# An antibody Fv against a STAS domain-containing protein from Kitasatospora

The target sequence is: MSTAHVTYGQRHGWTTVHLNGDLDTRAVSAVRERLLHLIWDGCRHLVVDLERLESCDPSGFAVLAAARRHMAARDGDLRLVLPPHRSAVRQGLTALGITKVFQVYESTAAAVVSHPHPSPTSRIAYQRGAAESTTPGAIPTQRR

The starting Fv, with its heavy and light chains each numbered sequentially, is: VH: EVQLQQSGPELVKPGASVKMSCKASGYTFTGYSMHWVKQKPGQGLEWIGYIVIKDGDTKYNEKFKGKATLTSDKSSSTAYMELSSLTSEDSAVYYCARGFLFGYWGQGTLVTVSA VL: DIVMTQSPATLSVTPGDRVSLSCRASQSVSTSLHWYRQKSHESPRLLIKYANELVSGIPSRFSGSGSGSDFTLSINSVEPEDVGVYYCQNTYGNQITFGSGTKLEIK

Predicted complex (target, then binder):
């Protein structure tokens, strides 16, 4: 049994994965396989929620970065929910460059910013959301 | 209420081909892969391959390359498997199963190859 | 390919017995090992995912343990409806293989 605990959800067409506990060398193999199985299943809208993550070392960051690369190779969208603002784990992840690599958010609710199933007329629906692809509370992932 | 409804039994002659279907309901069809599994009477389970519904990518067990062809139709939420050049060794029940964890299975399609 | 070896091939038990079914992988599969039961004339049913995670709706008398290459499915008090064939399945590294099965019978 790994120290990291993984739980799953679905919200607004997004698959949500919640990582709790310590994401280090003891847990990375199990977490990697669970993320890859979702991606190989055809998941293209994925939220990885780190709100309850207690620690993360460079091997844990590498698992998350690899999942992003697998998603990007398949034109998928992987979004991260950061640990609490003042947590040591958030500071460590920020120092490793997590906000430069990932589209990051403060909550799963913010990360799953999809309107109800979009209209078949596409462009009008996308214009409503395109300039506001982030939700309230989302952390910008790029220079403004 | 996830359901995988497979097509009915097939009685076919050696050398022919058969195409069977697996119609999905109760979930977002493009959100999962579809796997296929062979079971000869009284024997165990043998993985054939899968198709990623979202983009059509396939992966096959080497034993079934050239034997099985996996396709899907997103508009009808249906996955298909075609078996070619049938022999008596292909007589089996064939299952579809949703996703990498095989959480939901169809009821099986019996294929009998008989002269 | 990763070969999955199940033992015993057949296990005859009395209702109420505690039983353990073994599955061994030819190389490490981490925790990417899943358990199924197939009742006569039915499709297989997923019982345990990722070595030890009980699937929703499966009775709590079922449990799984192990990691790497040695795995166990346990039933702490066998009931008559538990008869069937139990299969382990590897999904490590986008590779999918089944064990040969353990048939569970009631004496």
């Amino acid at each position: 049994m790994s120290t990291a605990h993984v739980t799953y959800g679905q919200r607004h067409g997004w698959t949500t994965v919640h990582l709790n506990g310590d994401l280090d060398t003891r847990a990375v193999s199990a977490v990697r396989e669970r993320l890859l199985h979702l991606i190989w299943d055809g998941c293209r809208h994925l939220v990885v929620d780190l709100e309850r993550l207690e620690s993360c070392d460079p091997s844990g960051f590498a698992v998350l970065a690899a999942a992003r690369r697998h998603m990007a190779a398949r034109d998928g969208d992987l979004r991260l929910v950061l640990p609490p603002h003042r947590s040591a784990v958030r500071q460590g992840l920020t120092a490793l460059g997590i906000t430069k690599v990932f589209q990051v958010y403060e909550s799963t609710a913010a990360a799953v910013v999809s309107h109800p199933h979009p209209s078949p007329t596409s462009r009008i629906a996308y214009q409503r959301g395109a300039a506001e692809s982030t939700t309230p509370g989302a952390i910008p992932t790029q220079r403004r | 209420e996830v359901q995988l409804q497979q097509s009915g039994p097939e009685l076919v002659k050696p050398g022919a081909s058969v195409k069977m279907s697996c119609k999905a309901s109760g979930y977002t069809f493009t959100g999962y892969s579809m796997h296929w599994v062979k079971q000869k009477p009284g024997q165990g389970l043998e993985w054939i391959g899968y198709i990623v519904i979202k983009d059509g990518d396939t992966k096959y067990n080497e034993k079934f390359k050239g034997k099985a062809t996996l396709t899907s139709d997103k508009s009808s939420s249906t996955a298909y498997m075609e078996l070619s050049s049938l022999t008596s060794e292909d007589s089996a029940v064939y299952y579809c199963a949703r996703g990498f964890l095989f959480g939901y299975w169809g009821q099986g399609t019996l294929v009998t190859v008989s002269a | 390919d990763i070969v999955m070896t199940q033992s015993p091939a057949t296990l005859s038990v009395t209702p109420g017995d505690r039983v353990s079914l073994s599955c061994r992988a030819s190389q490490s599969v981490s925790t990417s090992l899943h358990w199924y039961r197939q009742k006569s004339h039915e499709s297989p049913r997923l019982l345990i995912k990722y070595a030890n995670e009980l699937v929703s709706g499966i009775p709590s008398r079922f449990s799984g343990s192990g990691s790497g290459s040695d795995f166990t499915l346990s039933i702490n008090s066998v009931e008559p409806e538990d008869v069937g064939v139990y299969y382990c399945q590897n999904t490590y590294g986008n590779q999918i293989t089944f064990g040969s099965g353990t048939k569970l019978e009631i004496k």

All structures and effects described here are computed predictions, and none has been verified by experiment.

## The heavy-chain loops at target D41

The first trial combines heavy Y32L, D55S and F100S, and predicted binding deteriorates. In CDR-H3, F100 lies against target H37, W40 and D41 and forms a backbone hydrogen bond to D41, whereas serine keeps only a hydrogen bond to H37. In CDR-H2, D55S removes the salt bridge to target R44. Position 32 only grazes target D41 as either residue. Light T31, Y50 and T91 also lose contacts. The missing ring and charge pair are both plausible causes.

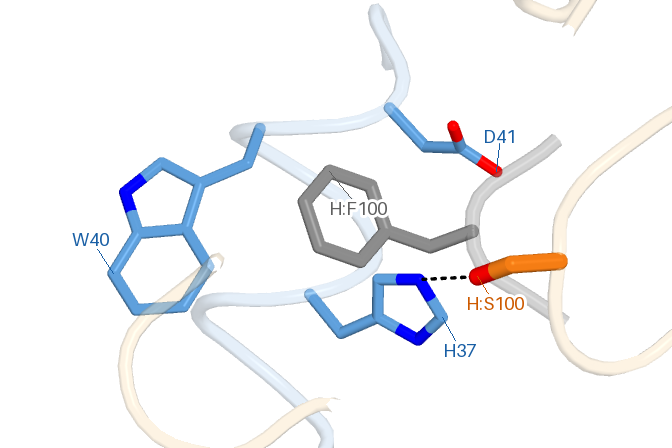
Heavy F100S beside target H37, W40 and D41, with the old side chain gray, the new one orange and the target's residues blue. Dashes in these pictures mark polar contacts in a single prediction; the description keeps to bonds found in a majority of the models.

The variant with heavy G99D and F100Y and light N52D and Y92F is predicted to bind much like the parent sequence, the best design so far, although its pose shifts. Heavy Y100 reproduces the phenylalanine's contacts, while D99 brings a like charge near target D41. Light F92 still rests on target E33 but cannot hydrogen-bond to R32, and light D52 makes no steady contact. Keeping both rings may be what preserves the interface. The starting sequence remains the parent.

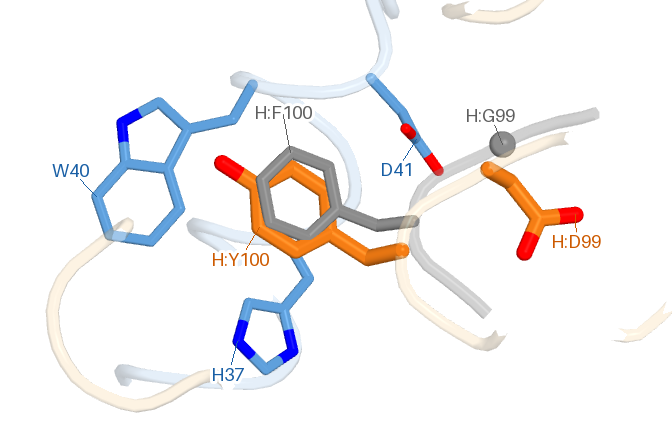
Heavy F100Y and G99D with target H37, W40 and D41.

The model indicates that heavy Y32N strengthens the interface. In CDR-H1, the tyrosine scarcely reaches target D41, whereas asparagine hydrogen-bonds to it. A short amide plausibly suits this acidic site better than a bulky ring. The hydrogen bond from light T31 to target R34 disappears, as in both earlier trials, and seems dispensable. This variant becomes the parent sequence.

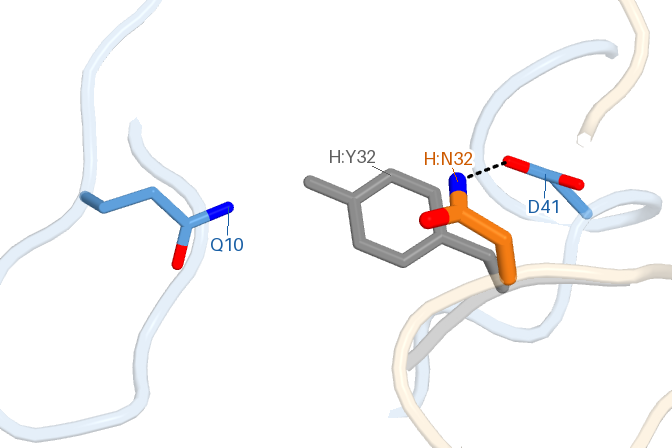
Heavy Y32N with target Q10 and D41.

## The target helix and the loop at R44

The variant combining heavy K54R and F102M with light T91N and N94L is predicted to bind more tightly than the parent sequence. In CDR-L3, N91 keeps the threonine's hydrogen bonds to target H37 and also packs against it, while L94 extends a contact with target W40 to L36, a hydrophobic pair well suited to leucine. Heavy R54 still lies along target R44, despite their like charges, and adds a hydrogen bond to the G42 backbone. Heavy position 102 has no steady contact before or after.

Heavy Y50 and V52 now settle against target W40, and heavy N32 bonds to D41 backbone to backbone in place of its earlier hydrogen bond. Fuller coverage of W40 may explain the gain, though no single swap can be credited. All four are carried forward.

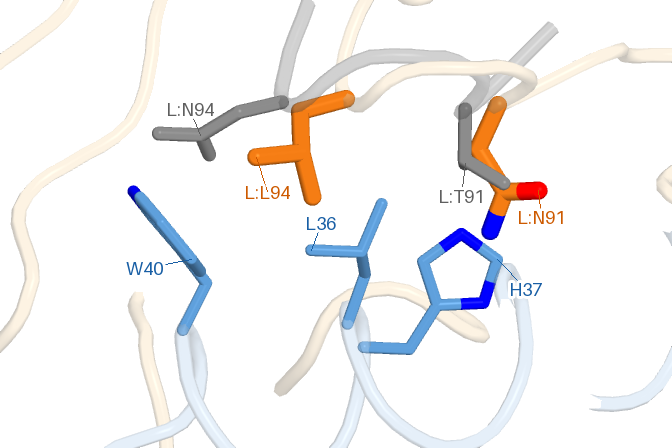
Light T91N and N94L with target L36, H37 and W40.

With heavy V52S and light S32R and Y92N, predicted binding deteriorates sharply, and the model cannot place the binder reliably. In the parent, heavy V52 touches target W40, light S32 hydrogen-bonds to E33, and light Y92 rests on E33 while bonding to R32. The swaps strip away nonpolar surface and may crowd the helix with a long arginine, but their effects cannot be separated. They are discarded.

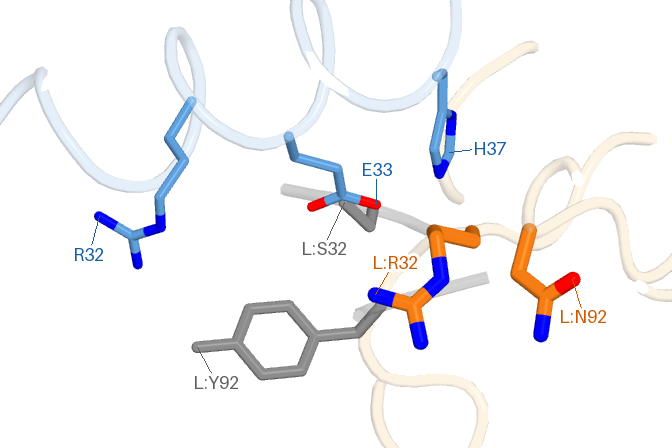
Light S32R and Y92N with target R32, E33 and H37.

The variant carrying heavy N32D, Y50R and R98Y and light Y50K is predicted to be a far weaker binder, again without a dependable pose. It gives up the heavy-chain tyrosine on target W40 and the CDR-L2 tyrosine that covers R34 and hydrogen-bonds to H37. Light K50 would put a positive charge near target R34, and heavy D32 a negative one near D41, so repulsion may compound the lost packing. Heavy R98 has no steady target contact in the parent, which is retained.

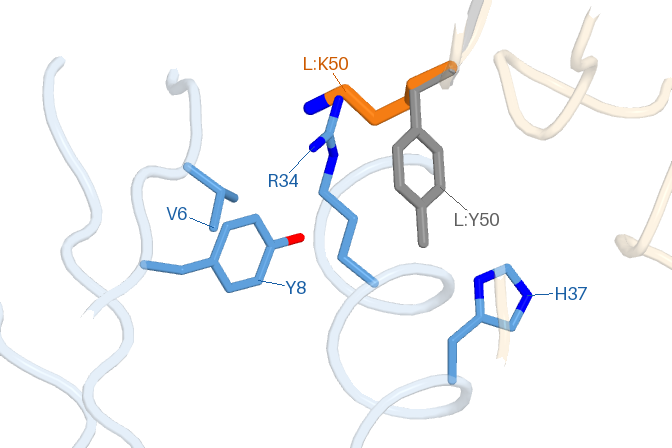
Light Y50K, laid onto the parent's pose, with target V6, Y8, R34 and H37.

According to the model, heavy N32H and R54E with light S30H and L94G greatly weaken the interface. Heavy E54 gains a salt bridge to target R44, and light H30 packs against S29. However, E54 lacks the bond to target G42, heavy H32 loses the backbone bond to D41, and light G94 leaves L36 and hardly reaches W40. The pose shifts, and heavy Y50 and V52 also leave W40. Uncovering that tryptophan plausibly costs more than the new charge pair returns, and the swaps are dropped.

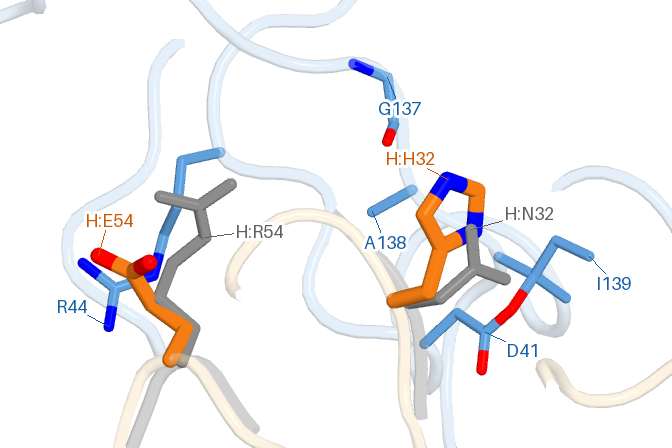
Heavy R54E and N32H, with the old binder laid onto the new pose, near target D41 and R44.

Light N91S is probably indistinguishable from the parent sequence in predicted binding. Serine keeps the hydrogen bonds to target H37 but not the packing, while heavy N32 gains contact with D41. Threonine, asparagine and serine all make those bonds, suggesting that a small polar residue is sufficient. The parent keeps N91.

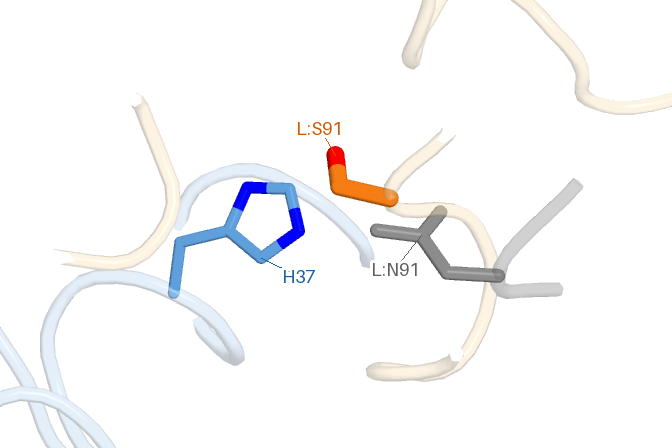
Light N91S with target H37.

## Contacts around target W40, D41 and E33

For heavy G31S, S33Y and D55S, predicted binding falls steeply and no reliable pose emerges. In the parent, G31 only brushes target D41, but S33 hydrogen-bonds to it through both backbone and side chain, and a tyrosine may be too large for that space. D55S removes the partner of target R44, although the first trial retained a pose with this swap. That points tentatively toward the CDR-H1 changes. None is kept.

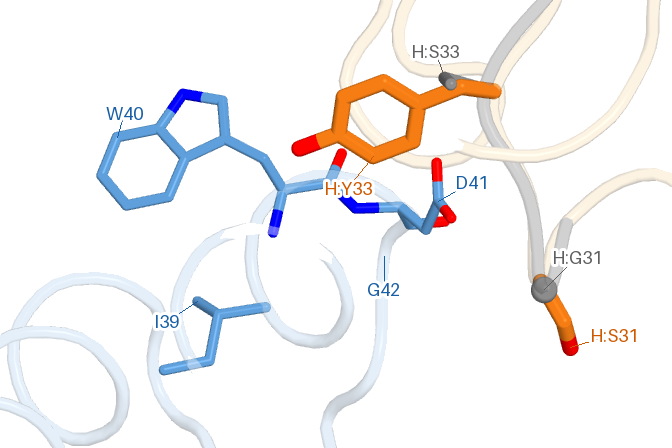
Heavy S33Y and G31S, laid onto the parent's pose, with target I39, W40, D41 and G42.

The variant with heavy N32L, S33T and V52A and light S30D is predicted to bind more weakly than the parent sequence. Heavy L32 and T33 preserve the hydrogen bonds to target D41 and add packing, and light D30 bonds to S29. Against this, heavy A52 largely withdraws from target W40, and light S32 loses its bond to E33. The shorter side chain at 52, or nonpolar groups beside the charged D41, could be responsible, but the contacts do not decide the matter. The parent stands.

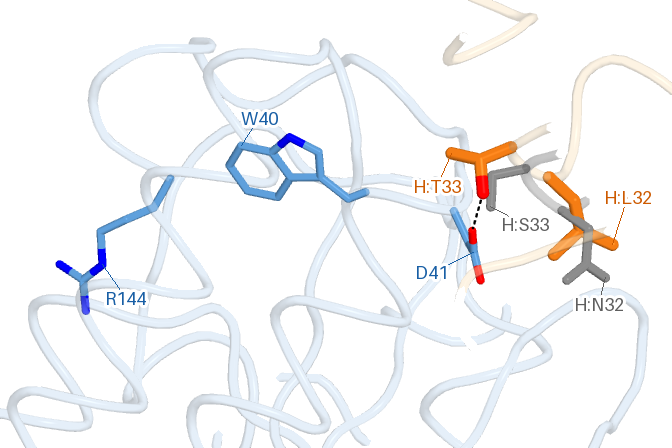
Heavy S33T and N32L with target W40, D41 and R144.

The model finds that light Y92G alone severely weakens the interface. Glycine loses the hydrogen bond to target R32 and nearly all contact with E33. The effect spreads: light S32 loses its bond to E33, light Y50 its packing on H37, and heavy S33 a backbone bond to D41. Since phenylalanine was tolerated here in an earlier combination, the ring probably matters more than the hydroxyl, though glycine may also loosen the loop. The tyrosine stays.

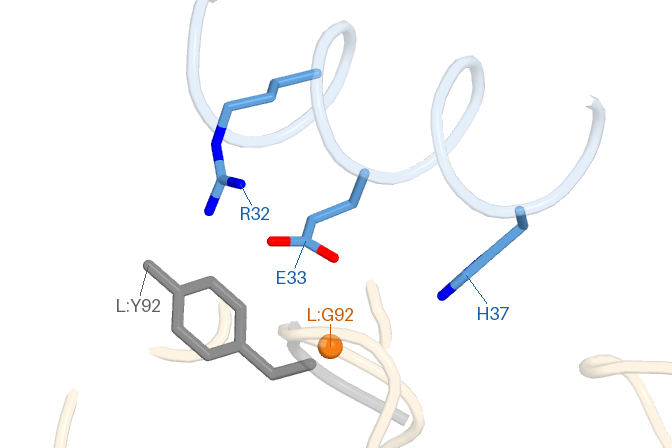
Light Y92G with target R32, E33 and H37.

Heavy V52T with light V55A and Q95R is expected to give a tighter binder than the parent sequence. Threonine has nearly the shape of valine, and its hydroxyl allows a hydrogen bond to the target W40 backbone in place of the valine's packing. Neither light-chain position contacts the target steadily, before or after. Light S30 now packs against target S29 and bonds to the A30 backbone, while light S32 loses its bond to E33. V52T is the most direct explanation, but the other swaps may act indirectly. All three enter the parent sequence.

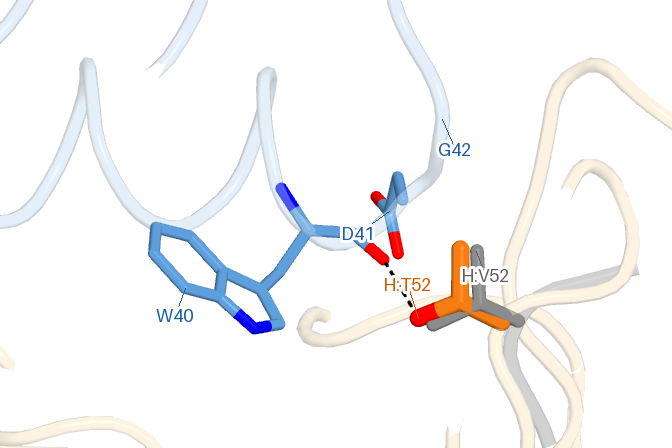
Heavy V52T with target W40, D41 and G42.

## Heavy CDR-H3 and the neighboring loops

With heavy F100I, predicted binding declines. Isoleucine keeps the contact with target H37 and the backbone bond to D41, but packs against D41 instead of W40. Light S30, N91 and L94 lose their packing on target S29, H37 and L36, respectively, although light S32 regains its bond to E33. Hydrophobicity alone therefore seems insufficient, and a flat ring probably spans H37 and W40 better. F100 is retained.

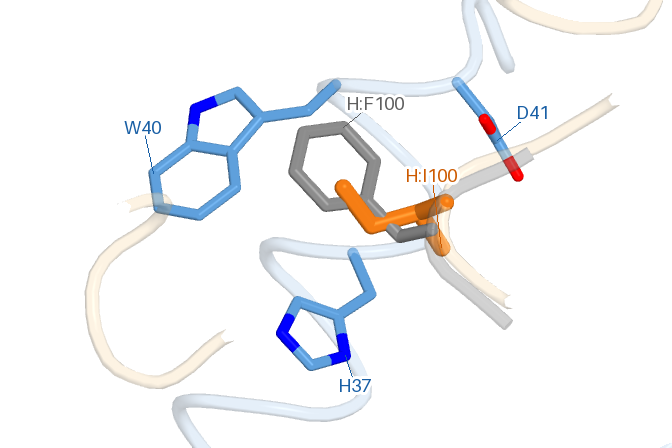
Heavy F100I with target H37, W40 and D41.

The variant with heavy R54V and G99Y and light S32H is predicted to bind far more weakly, and its placement is unresolved. Valine cannot make the arginine's side-chain hydrogen bond and is probably too short to cover target G42 and R44. Heavy G99 lies just within reach of target D41, and light S32 of E33 and H37, so rings at these positions may crowd the interface. The parent is unchanged.

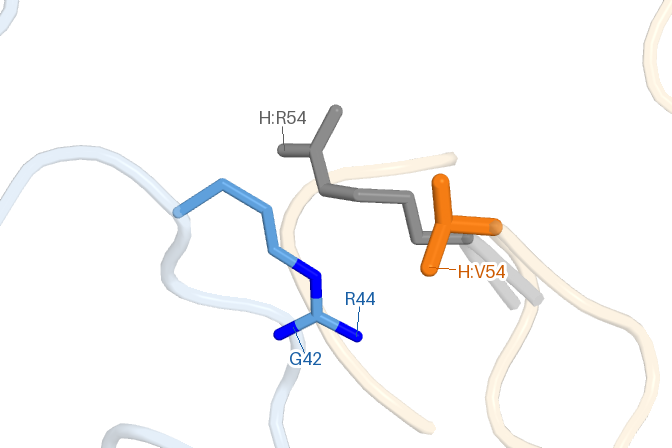
Heavy R54V, laid onto the parent's pose, with target G42 and R44.

## What the target asks of a binder

The best design carries heavy Y32N, V52T, K54R and F102M and light V55A, T91N, N94L and Q95R. It is predicted to bind far better than the starting Fv, with a confidently modelled interface.

Its sequence is: VH: EVQLQQSGPELVKPGASVKMSCKASGYTFTGNSMHWVKQKPGQGLEWIGYITIRDGDTKYNEKFKGKATLTSDKSSSTAYMELSSLTSEDSAVYYCARGFLMGYWGQGTLVTVSA VL: DIVMTQSPATLSVTPGDRVSLSCRASQSVSTSLHWYRQKSHESPRLLIKYANELASGIPSRFSGSGSGSDFTLSINSVEPEDVGVYYCQNNYGLRITFGSGTKLEIK

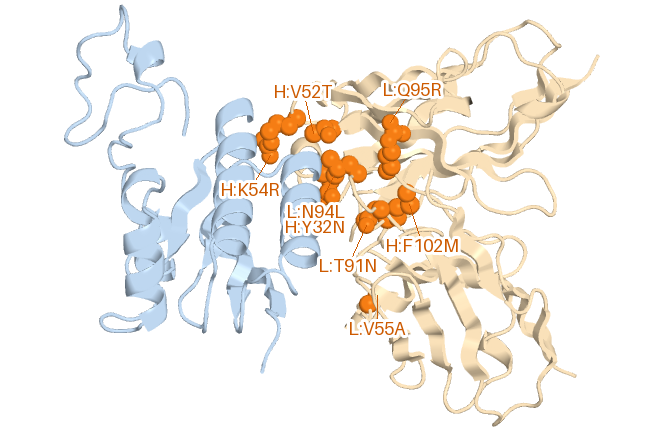
The final complex, with the target pale blue, the binder pale orange and side chains that differ from the start as orange spheres.

The predictions favor aromatic cover along the target helix. Single swaps support a ring at heavy 100, against target H37 and W40, and at light 92, against E33. Evidence from combined swaps also favors tyrosine at heavy 50 on W40, tyrosine at light 50 on R34 and H37, and leucine at light 94 on L36 and W40.

Around this core, the predictions favor compact hydrogen-bonding residues: asparagine at heavy 32 and serine at heavy 33 for target D41, threonine at heavy 52 for the W40 backbone, and asparagine or serine at light 91 for H37. At the edges, the best design keeps heavy R54 against target G42 and R44, with salt bridges from heavy D55 to R44 and from light E53 to R34, though none of these is tested alone.

The predictions disfavor removing the rings or uncovering W40 and, less certainly, adding bulk at heavy 33, heavy 99 or light 32. A new salt bridge or hydrogen bond is unlikely to compensate for losing the packing on the helix.